# Fitting a minibinder to a probable chorismate pyruvate-lyase

How does a small protein cover a hydrophobic surface while accommodating the polar and charged groups around it? This site, on a probable chorismate pyruvate-lyase from Pseudomonadota, sets aliphatic side chains and aromatic rings beside glutamines and an arginine. All structures and binding outcomes here are computed, not measured.

Target sequence: MVKTNQRWYRRHQLFNQSIRPELIPWLFDASSLTARLIHLCGKDFSVHVISQHWQHMEAEESSAMLLQHVHSALVRQVLLCRGDTPLVYARTVIPATTIQGAQRRYANMGTRPLGAMLFADRTMRRESVQVALLPISHVAHQYAESDEDVWGRRSVFRVSDRPILVSEYFLPELLRQNDE

Starting minibinder, 76 residues: DKEFLEFPKEVLENADPNSPLGIVQILAAYLLLQDYVKKNPDKVSPKGKELVSEPPEDQSVEETQKIAKEFVEEMS

A model of the two together, with the target as the first chain:
Amino acid sequence: MVKTNQRWYRRHQLFNQSIRPELIPWLFDASSLTARLIHLCGKDFSVHVISQHWQHMEAEESSAMLLQHVHSALVRQVLLCRGDTPLVYARTVIPATTIQGAQRRYANMGTRPLGAMLFADRTMRRESVQVALLPISHVAHQYAESDEDVWGRRSVFRVSDRPILVSEYFLPELLRQNDE
Amino acid sequence: DKEFLEFPKEVLENADPNSPLGIVQILAAYLLLQDYVKKNPDKVSPKGKELVSEPPEDQSVEETQKIAKEFVEEMS
Repeated sequence: MVKTNQRWYRRHQLFNQSIRPELIPWLFDASSLTARLIHLCGKDFSVHVISQHWQHMEAEESSAMLLQHVHSALVRQVLLCRGDTPLVYARTVIPATTIQGAQRRYANMGTRPLGAMLFADRTMRRESVQVALLPISHVAHQYAESDEDVWGRRSVFRVSDRPILVSEYFLPELLRQNDE
Repeated sequence: DKEFLEFPKEVLENADPNSPLGIVQILAAYLLLQDYVKKNPDKVSPKGKELVSEPPEDQSVEETQKIAKEFVEEMS
């Protein structure tokens, strides 16, 4: 197994990096990536689930989420596609404790109006956005149609202060969809 | 008593299994239903007990959502 000490950068740390201008909006736009892909692909948009397993998260992932220990998590990997063409490889890590915290919060709502639940959705925060240029050995390259660069983005979301880690890897074919 | 089901019902109707929040919502709702059955076995039909009997471990999020919706309908 390749040991990964992948360096992740916040935007202000990239002052000397050459990133293709067309990729910048994908890396740093605060809006929903899925909504942007649906807009781009229309009815050809699809999600292909590669895998979903309950497993221990990687130590790097635990650190990114500011967790003291490696925890059991739901790990879900998908391809976001236009037809049969993968555009984004995504990995989502949801600690079991985040799910258990949601269960307890929802159990305590009892007879409260269900509108309180929908309001709680508005309190999910995206905290940090970090990006990285991935080495050719990174698993995301397995889904690319060429050896061109693959940049990744990872975000920590908080749901009632409990984390979710979302990593999105932008495959070369994405930039070909826009016909610059 | 049926007010307990209002939260899982609305969550399950609206949650997107392709979003991080939606996944949390679906799994939390399912665990809540399992806990209800554990604490109130006399209030749940044999079919209801069977529907939520599996741990979520090897169930897809989409299958979990579907099964949880069937449970709520069974209990309605």

The binder lays helix 2 across the site, with Pro20, Ile23 and Val24 on a patch formed by target Ile94, Ile164 and Val166. Helix 1 lies near target Tyr106, while a loop and the beginning of helix 4 meet target Trp54, Gln52 and Arg76.

Each mutant is made from, and compared with, the parent, meaning the best design so far. Residues belong to the binder unless marked as the target's.

## Helix 2 and its surroundings

Q: Is the mutant with p.Pro20Glu, p.Leu21Gln, p.Val61Ile and p.Glu62Ile better, worse or a tie?

A: Far worse, by prediction. In the parent, Pro20 rests on target Ile164 and Val166, and Leu21 on target Asp121, Met124 and Val159. Val61 makes a backbone hydrogen bond to target Gln52, and Glu62 a salt bridge to target Arg76. The mutant cannot be placed reliably, so its contacts are unknown. Bringing polar groups to a hydrophobic patch and removing a charge pair are both plausible costs.

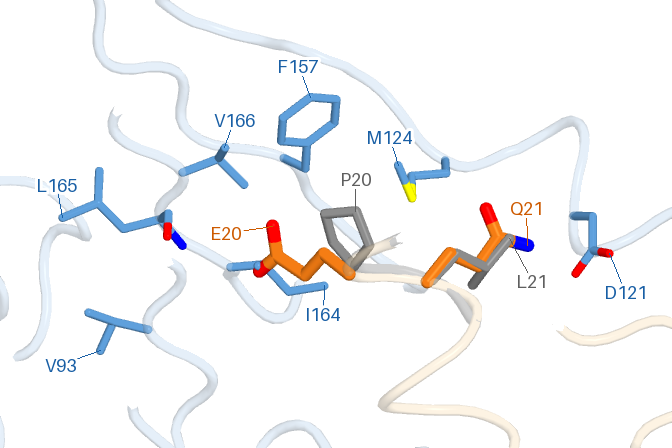
With the mutant overlaid on the parent's pose, p.Pro20Glu and p.Leu21Gln appear near target Met124, Ile164 and Val166 (old side chains gray, new ones orange, target residues blue). These views use one predicted model apiece and draw its polar contacts as dashes; the description keeps to bonds found in a majority of the models.

Q: Keep or toss the combination of p.Glu10Met, p.Val24Pro, p.Gln25Glu and p.Leu32Arg?

A: Toss; predicted binding worsens sharply, and no trustworthy complex emerges. The parent sets Glu10 against target Leu114, Val24 against target Ile94 and Ile164, and Leu32 against target Ala107, while Gln25 hydrogen-bonds to target Asp121. Proline may distort helix 2, and Glu25 may repel that aspartate, but the effects cannot be separated.

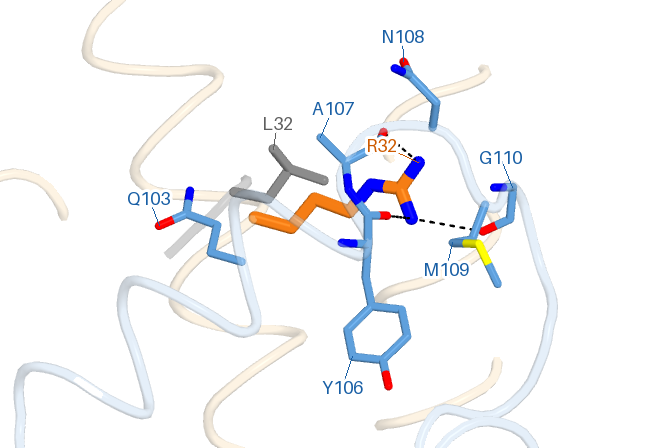
The replacement p.Leu32Arg is shown near target Gln103, Tyr106 and Ala107.

Q: What does p.Ile23Met do to the interaction with the target?

A: Nothing notable; the modelled interaction holds. Ile23 touches target Ile94, and the longer methionine also reaches target Arg76 and Thr92. The cost of ordering a flexible side chain may offset the extra contact. The parent keeps isoleucine.

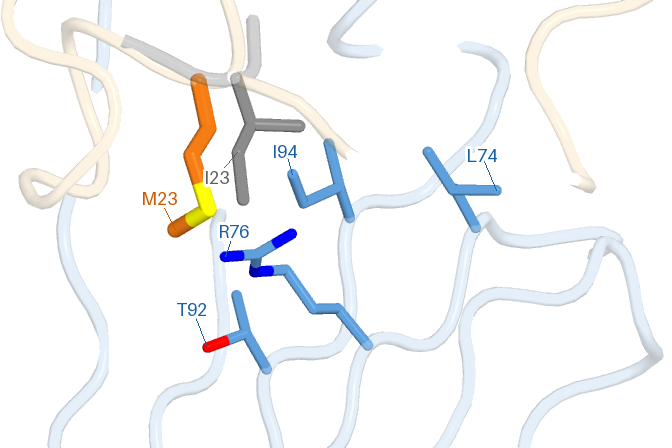
Target Leu74, Arg76, Thr92 and Ile94 are drawn around p.Ile23Met.

Q: In the model, do p.Glu3Gln, p.Asn18Ser, p.Pro20Ser and p.Glu62Gln tighten or loosen the complex?

A: They loosen the modelled complex greatly, leaving its arrangement uncertain. In the parent, Glu3 touches target Thr111, and Asn18 touches target Val47 and hydrogen-bonds to target Arg76. Shortening Asn18 and neutralizing Glu62 could weaken both polar links to that arginine, while Ser20 offers less nonpolar surface than proline.

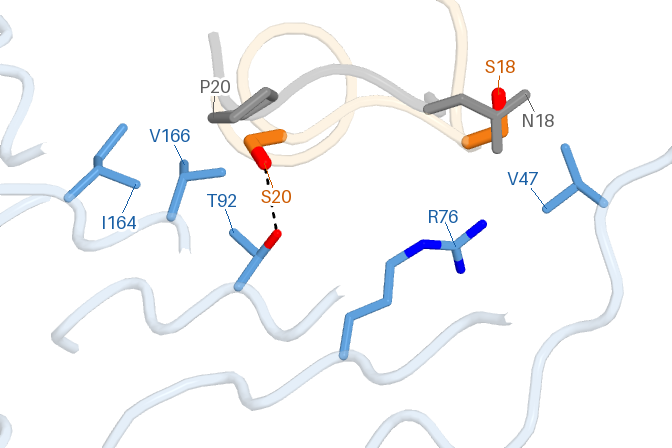
The replacements p.Pro20Ser and p.Asn18Ser appear with target Val47, Arg76, Ile164 and Val166.

Q: Consider p.Glu3Leu, p.Asn18Leu, p.Ile23Phe and p.Asp35Thr. Are they worth it?

A: Probably not; binding is predicted to fall steeply. Leu3 loses target Thr111, and Leu18 touches target Thr34 in place of target Val47 and the hydrogen bond to target Arg76. Phe23 keeps target Ile94 and adds target Leu74, Arg76 and Thr92, while Thr35 gains a hydrogen bond to target Gln103. The lost bond or crowding by the ring may outweigh these additions, though the contacts do not settle it.

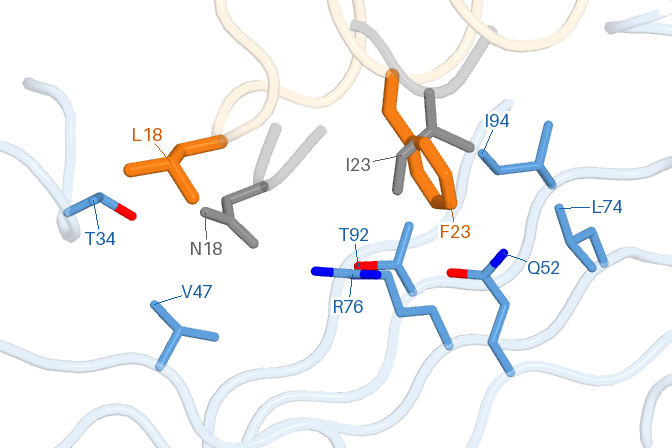
The replacements p.Ile23Phe and p.Asn18Leu are shown with target Thr34, Val47, Arg76 and Ile94.

Q: Which tag fits p.Val24Gly: better, worse or tie?

A: Worse, by a large predicted margin. Val24 fits against target Ile94 and Ile164, and with glycine there the binder has no dependable placement. Glycine removes the side chain and also favors helices poorly, so packing and helix stability may both suffer. This lone replacement shows how sensitive the position is.

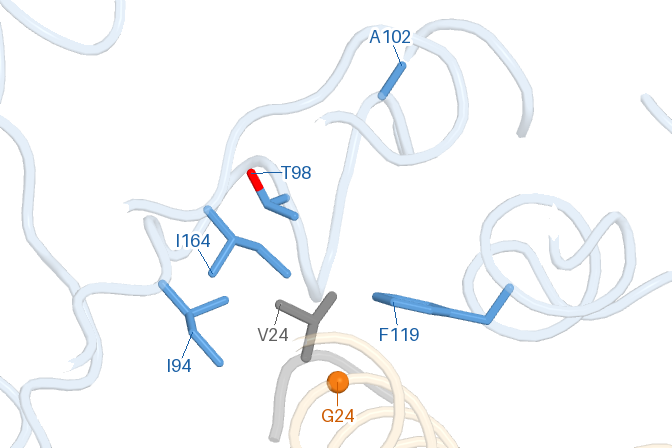
The replacement p.Val24Gly is drawn with target Ile94, Ala102, Phe119 and Ile164.

## The loop and the C-terminal part of helix 2

Q: For binding, is p.Pro56Ile one to keep or toss?

A: Keep; predicted binding improves. Pro56, in the loop, only grazes target Trp54, whereas isoleucine packs against it. A branched hydrocarbon suits the broad indole ring, and removing proline may also let the loop adjust. This mutant becomes the parent.

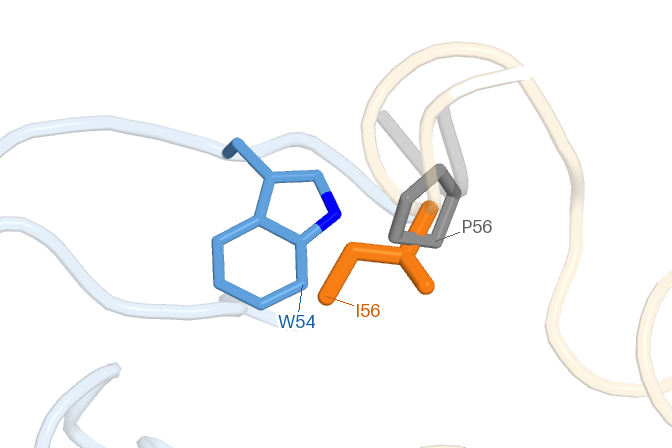
The replacement p.Pro56Ile is shown beside target Trp54.

Q: How does p.Leu32Arg, on its own, affect the interaction?

A: It loosens the predicted interaction. Leu32 on helix 2 touches target Ala107, and arginine keeps that contact while adding target Tyr106. The likely cost is partly shielding a charge from water with no acidic partner among its contacts.

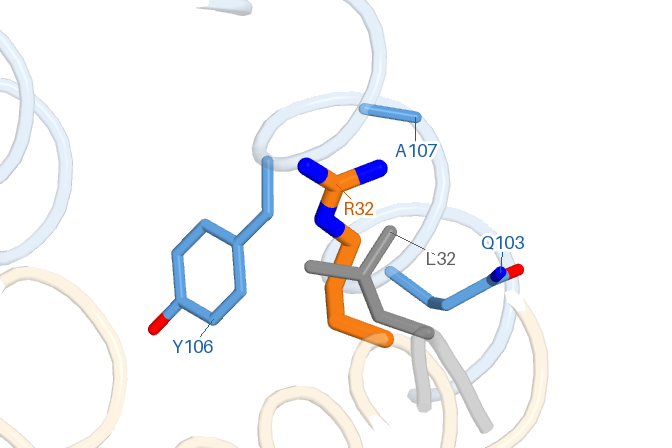
Target Gln103, Tyr106 and Ala107 are drawn near p.Leu32Arg.

Q: Does p.Asp58Glu tighten or loosen the computed complex?

A: Neither; the modelled complex scores about the same. Neither acid makes lasting contact with the target from this loop position, so the extra methylene probably has nothing to act on. Asp58 stays.

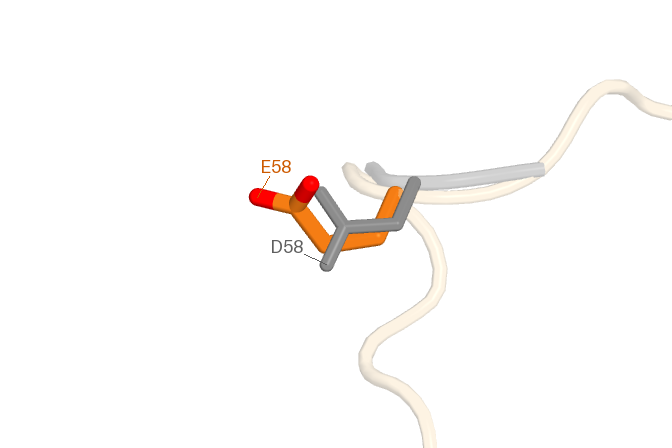
The replacement p.Asp58Glu is shown with no target residue close enough to draw.

Q: Is it worth making p.Gln25Leu, p.Ala29Leu, p.Ile56Pro and p.Glu62Asp together?

A: Probably not; weaker binding is expected. Gln25 and Ala29 only brush target Tyr106 in the parent. Leu25 finds target Phe119, but Leu29 has no steady partner. Pro56 gives up target Trp54, as does neighboring Glu57, and Asp62 loses the salt bridge to target Arg76. Aspartate retains the charge, which suggests that reach matters too.

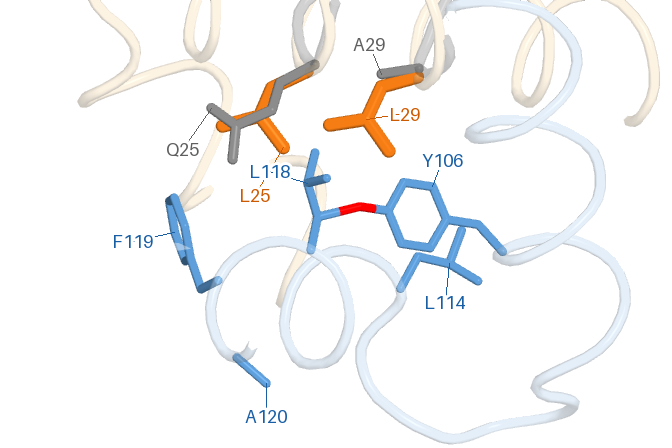
The replacements p.Gln25Leu and p.Ala29Leu appear with target Tyr106, Leu114 and Phe119.

Q: Better, worse or tie for p.Leu27Ala, p.Leu31Phe, p.Ile56Val and p.Glu62Val?

A: Worse, the model predicts. Shrinking Leu27 preserves contact with target Ile99 but drops target Trp54. Phe31 reaches both, leaving the leucine's former partner, target Gln103. Meanwhile Val56 loses target Trp54, and Val62 cannot pair with target Arg76. The new ring apparently fails to make up for these losses.

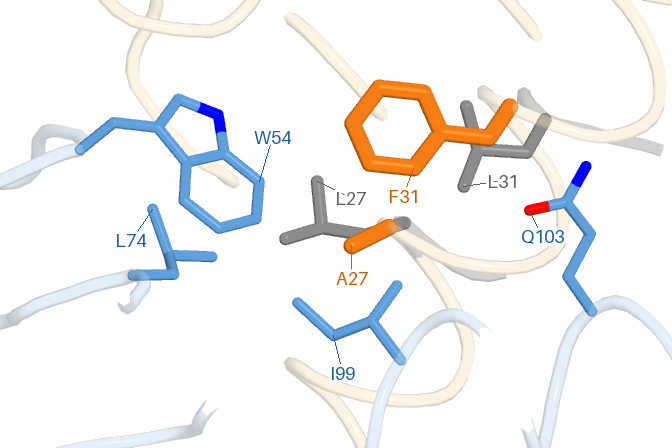
The replacements p.Leu31Phe and p.Leu27Ala are drawn with target Trp54, Ile99 and Gln103.

Q: Would you keep or toss p.Phe4Tyr, p.Ala28Val, p.Asp35Thr and p.Ile56Val?

A: Toss; computed binding worsens. Position 4 still has no regular partner, and position 35 still skims target Gln103. Val28 meets target Ala102, Gln103 and Tyr106 just as alanine does, perhaps with too much bulk. Val56 scarcely reaches target Trp54, and Phe7 loses target Met109. Any of these last changes could contribute.

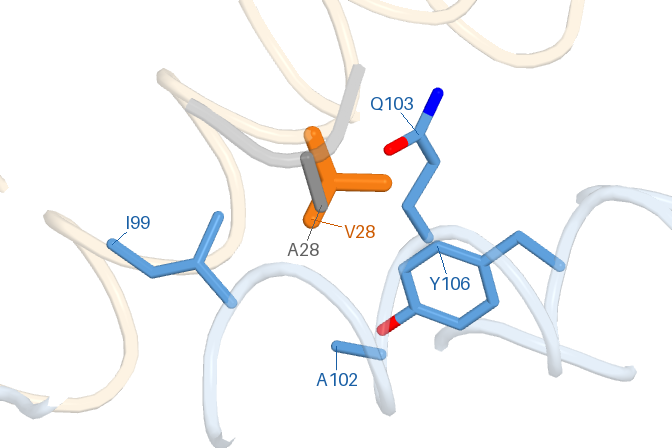
The replacement p.Ala28Val is shown among target Ile99, Ala102, Gln103 and Tyr106.

## Helices 1 and 4 and the ends of helix 2

Q: What happens to the interaction with p.Ala29Thr, p.Asp35Glu, p.Gln59Leu and p.Val61Leu?

A: It is predicted to tighten, and this mutant becomes the parent. Positions 29 and 35 remain marginal. Where Gln59 brushes target Gln52 and Val61 packs against it, both leucines make backbone hydrogen bonds to it, as those positions do in the starting design. Leu61 also lies against target Arg76. Elsewhere, Pro20 trades target Thr92 for target Phe157, and Asn18 loses its hydrogen bond to target Arg76. Leucine side chains cannot hydrogen-bond, so they may help by positioning the backbone, although no replacement can take sole credit.

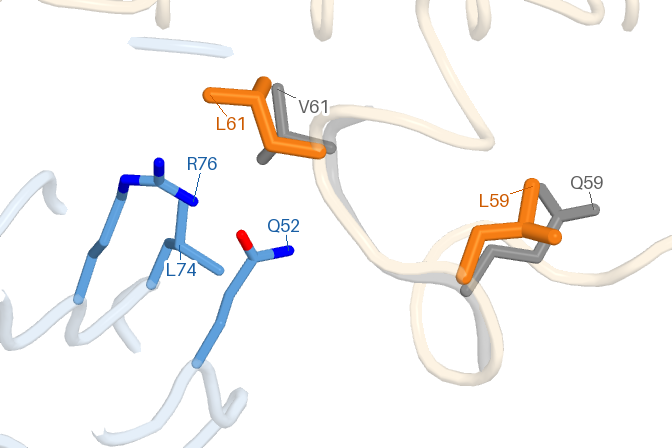
The replacements p.Val61Leu and p.Gln59Leu appear with target Gln52, Leu74 and Arg76.

Q: In this parent, does p.Asp58Glu tighten or loosen the modelled complex?

A: Neither; predicted binding is essentially unchanged. Even beside the new Leu59, position 58 has no persistent target contact with either side chain. The replacement is not carried forward.

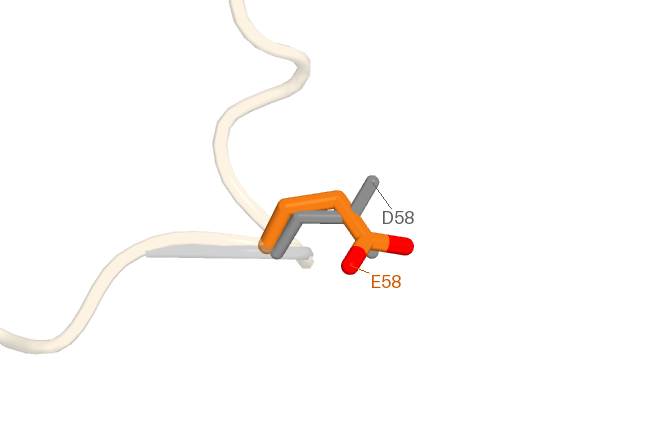
The replacement p.Asp58Glu appears alone, with no target residue near enough to show.

Q: Suppose the binder takes p.Val11Trp, p.Pro20Leu, p.Glu35Asn and p.Glu62Tyr. Worth it?

A: Probably not; a large drop in binding is predicted. Val11 only grazes target Tyr106, whereas Trp11 packs against it and target Met117. Asn35 stays peripheral. Leu20 keeps target Phe157 and Ile164 but exchanges target Val166 for target Ile94 and Met124. Val24 shifts from target Ile94 and Ile164 to target Ile99, and Tyr62 forfeits the salt bridge. The larger side chains may push helix 2 out of its seat.

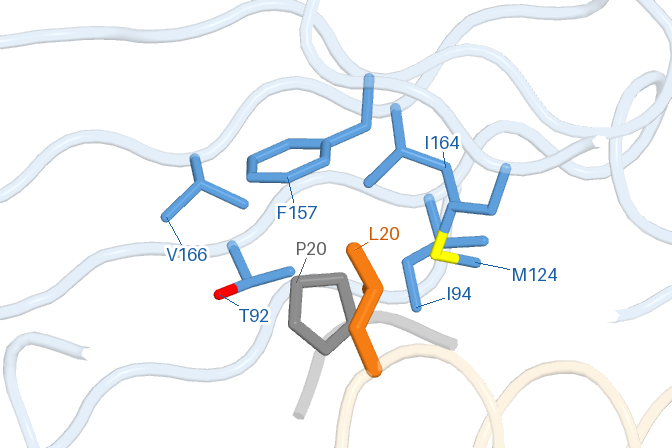
The replacement p.Pro20Leu is drawn with target Ile94, Met124, Phe157, Ile164 and Val166.

Q: How would you tag p.Phe7Val, p.Leu31Thr, p.Glu35Ser and p.Glu57Phe: better, worse or tie?

A: Worse, according to the prediction. Phe7 on helix 1 packs against target Tyr106 and Met109, but valine merely skims target Gly110 and Arg112. Thr31 reduces the leucine's contact with target Gln103 to a light touch. Position 35 remains marginal, and Phe57 meets target Trp54 as glutamate does. Lost packing at positions 7 and 31 is a reasonable explanation.

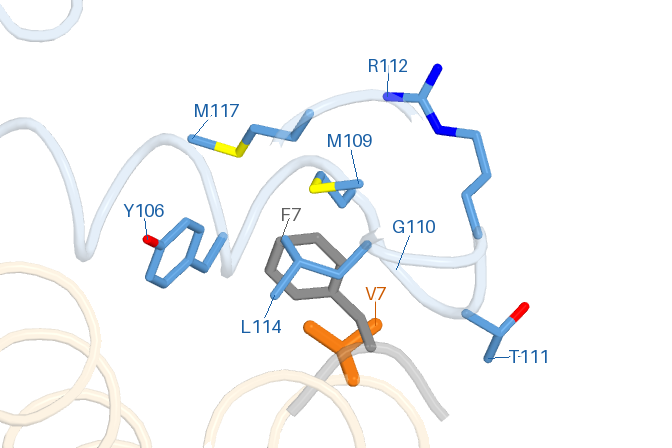
The replacement p.Phe7Val is shown near target Tyr106, Met109, Gly110 and Arg112.

## The whole interface

The best design carries p.Pro56Ile together with p.Ala29Thr, p.Asp35Glu, p.Gln59Leu and p.Val61Leu. It is predicted to bind far better than the start, and its interface is modelled with confidence.

Final sequence: DKEFLEFPKEVLENADPNSPLGIVQILATYLLLQEYVKKNPDKVSPKGKELVSEPIEDLSLEETQKIAKEFVEEMS

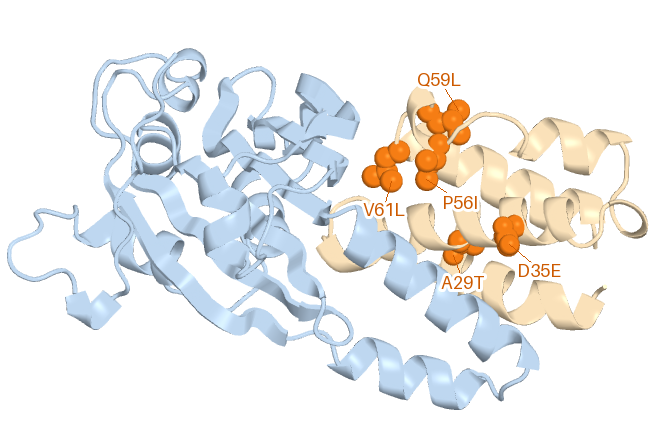
The final complex shows the target in pale blue and the binder in pale orange, with side chains that differ from the start as orange spheres.

What does this target want from a binder? The predictions favor a closely fitted nonpolar face on helix 2. Pro20, Ile23 and Val24 cover target Ile94, Phe157, Ile164 and Val166, with the clearest evidence for Val24. Leucines at 21, 27, 31 and 32 extend that face around a small Ala28, and the aromatic Phe7 adds packing against target Tyr106 and Met109.

Along the loop and helix 4, they favor isoleucine at 56 against target Trp54, leucines at 59 and 61 with backbone hydrogen bonds to target Gln52, and a glutamate at 62 that reaches target Arg76. Every mutant lacking Pro20 or Glu62 fares worse in the model, though neither is replaced alone.

The predictions argue against glycine at 24 and arginine at 32 and, less directly, against proline at 24, polar groups on the hydrophobic patch and smaller side chains at 7, 27, 31 or 56. Added contacts alone, as with Met23, do not ensure better predicted binding.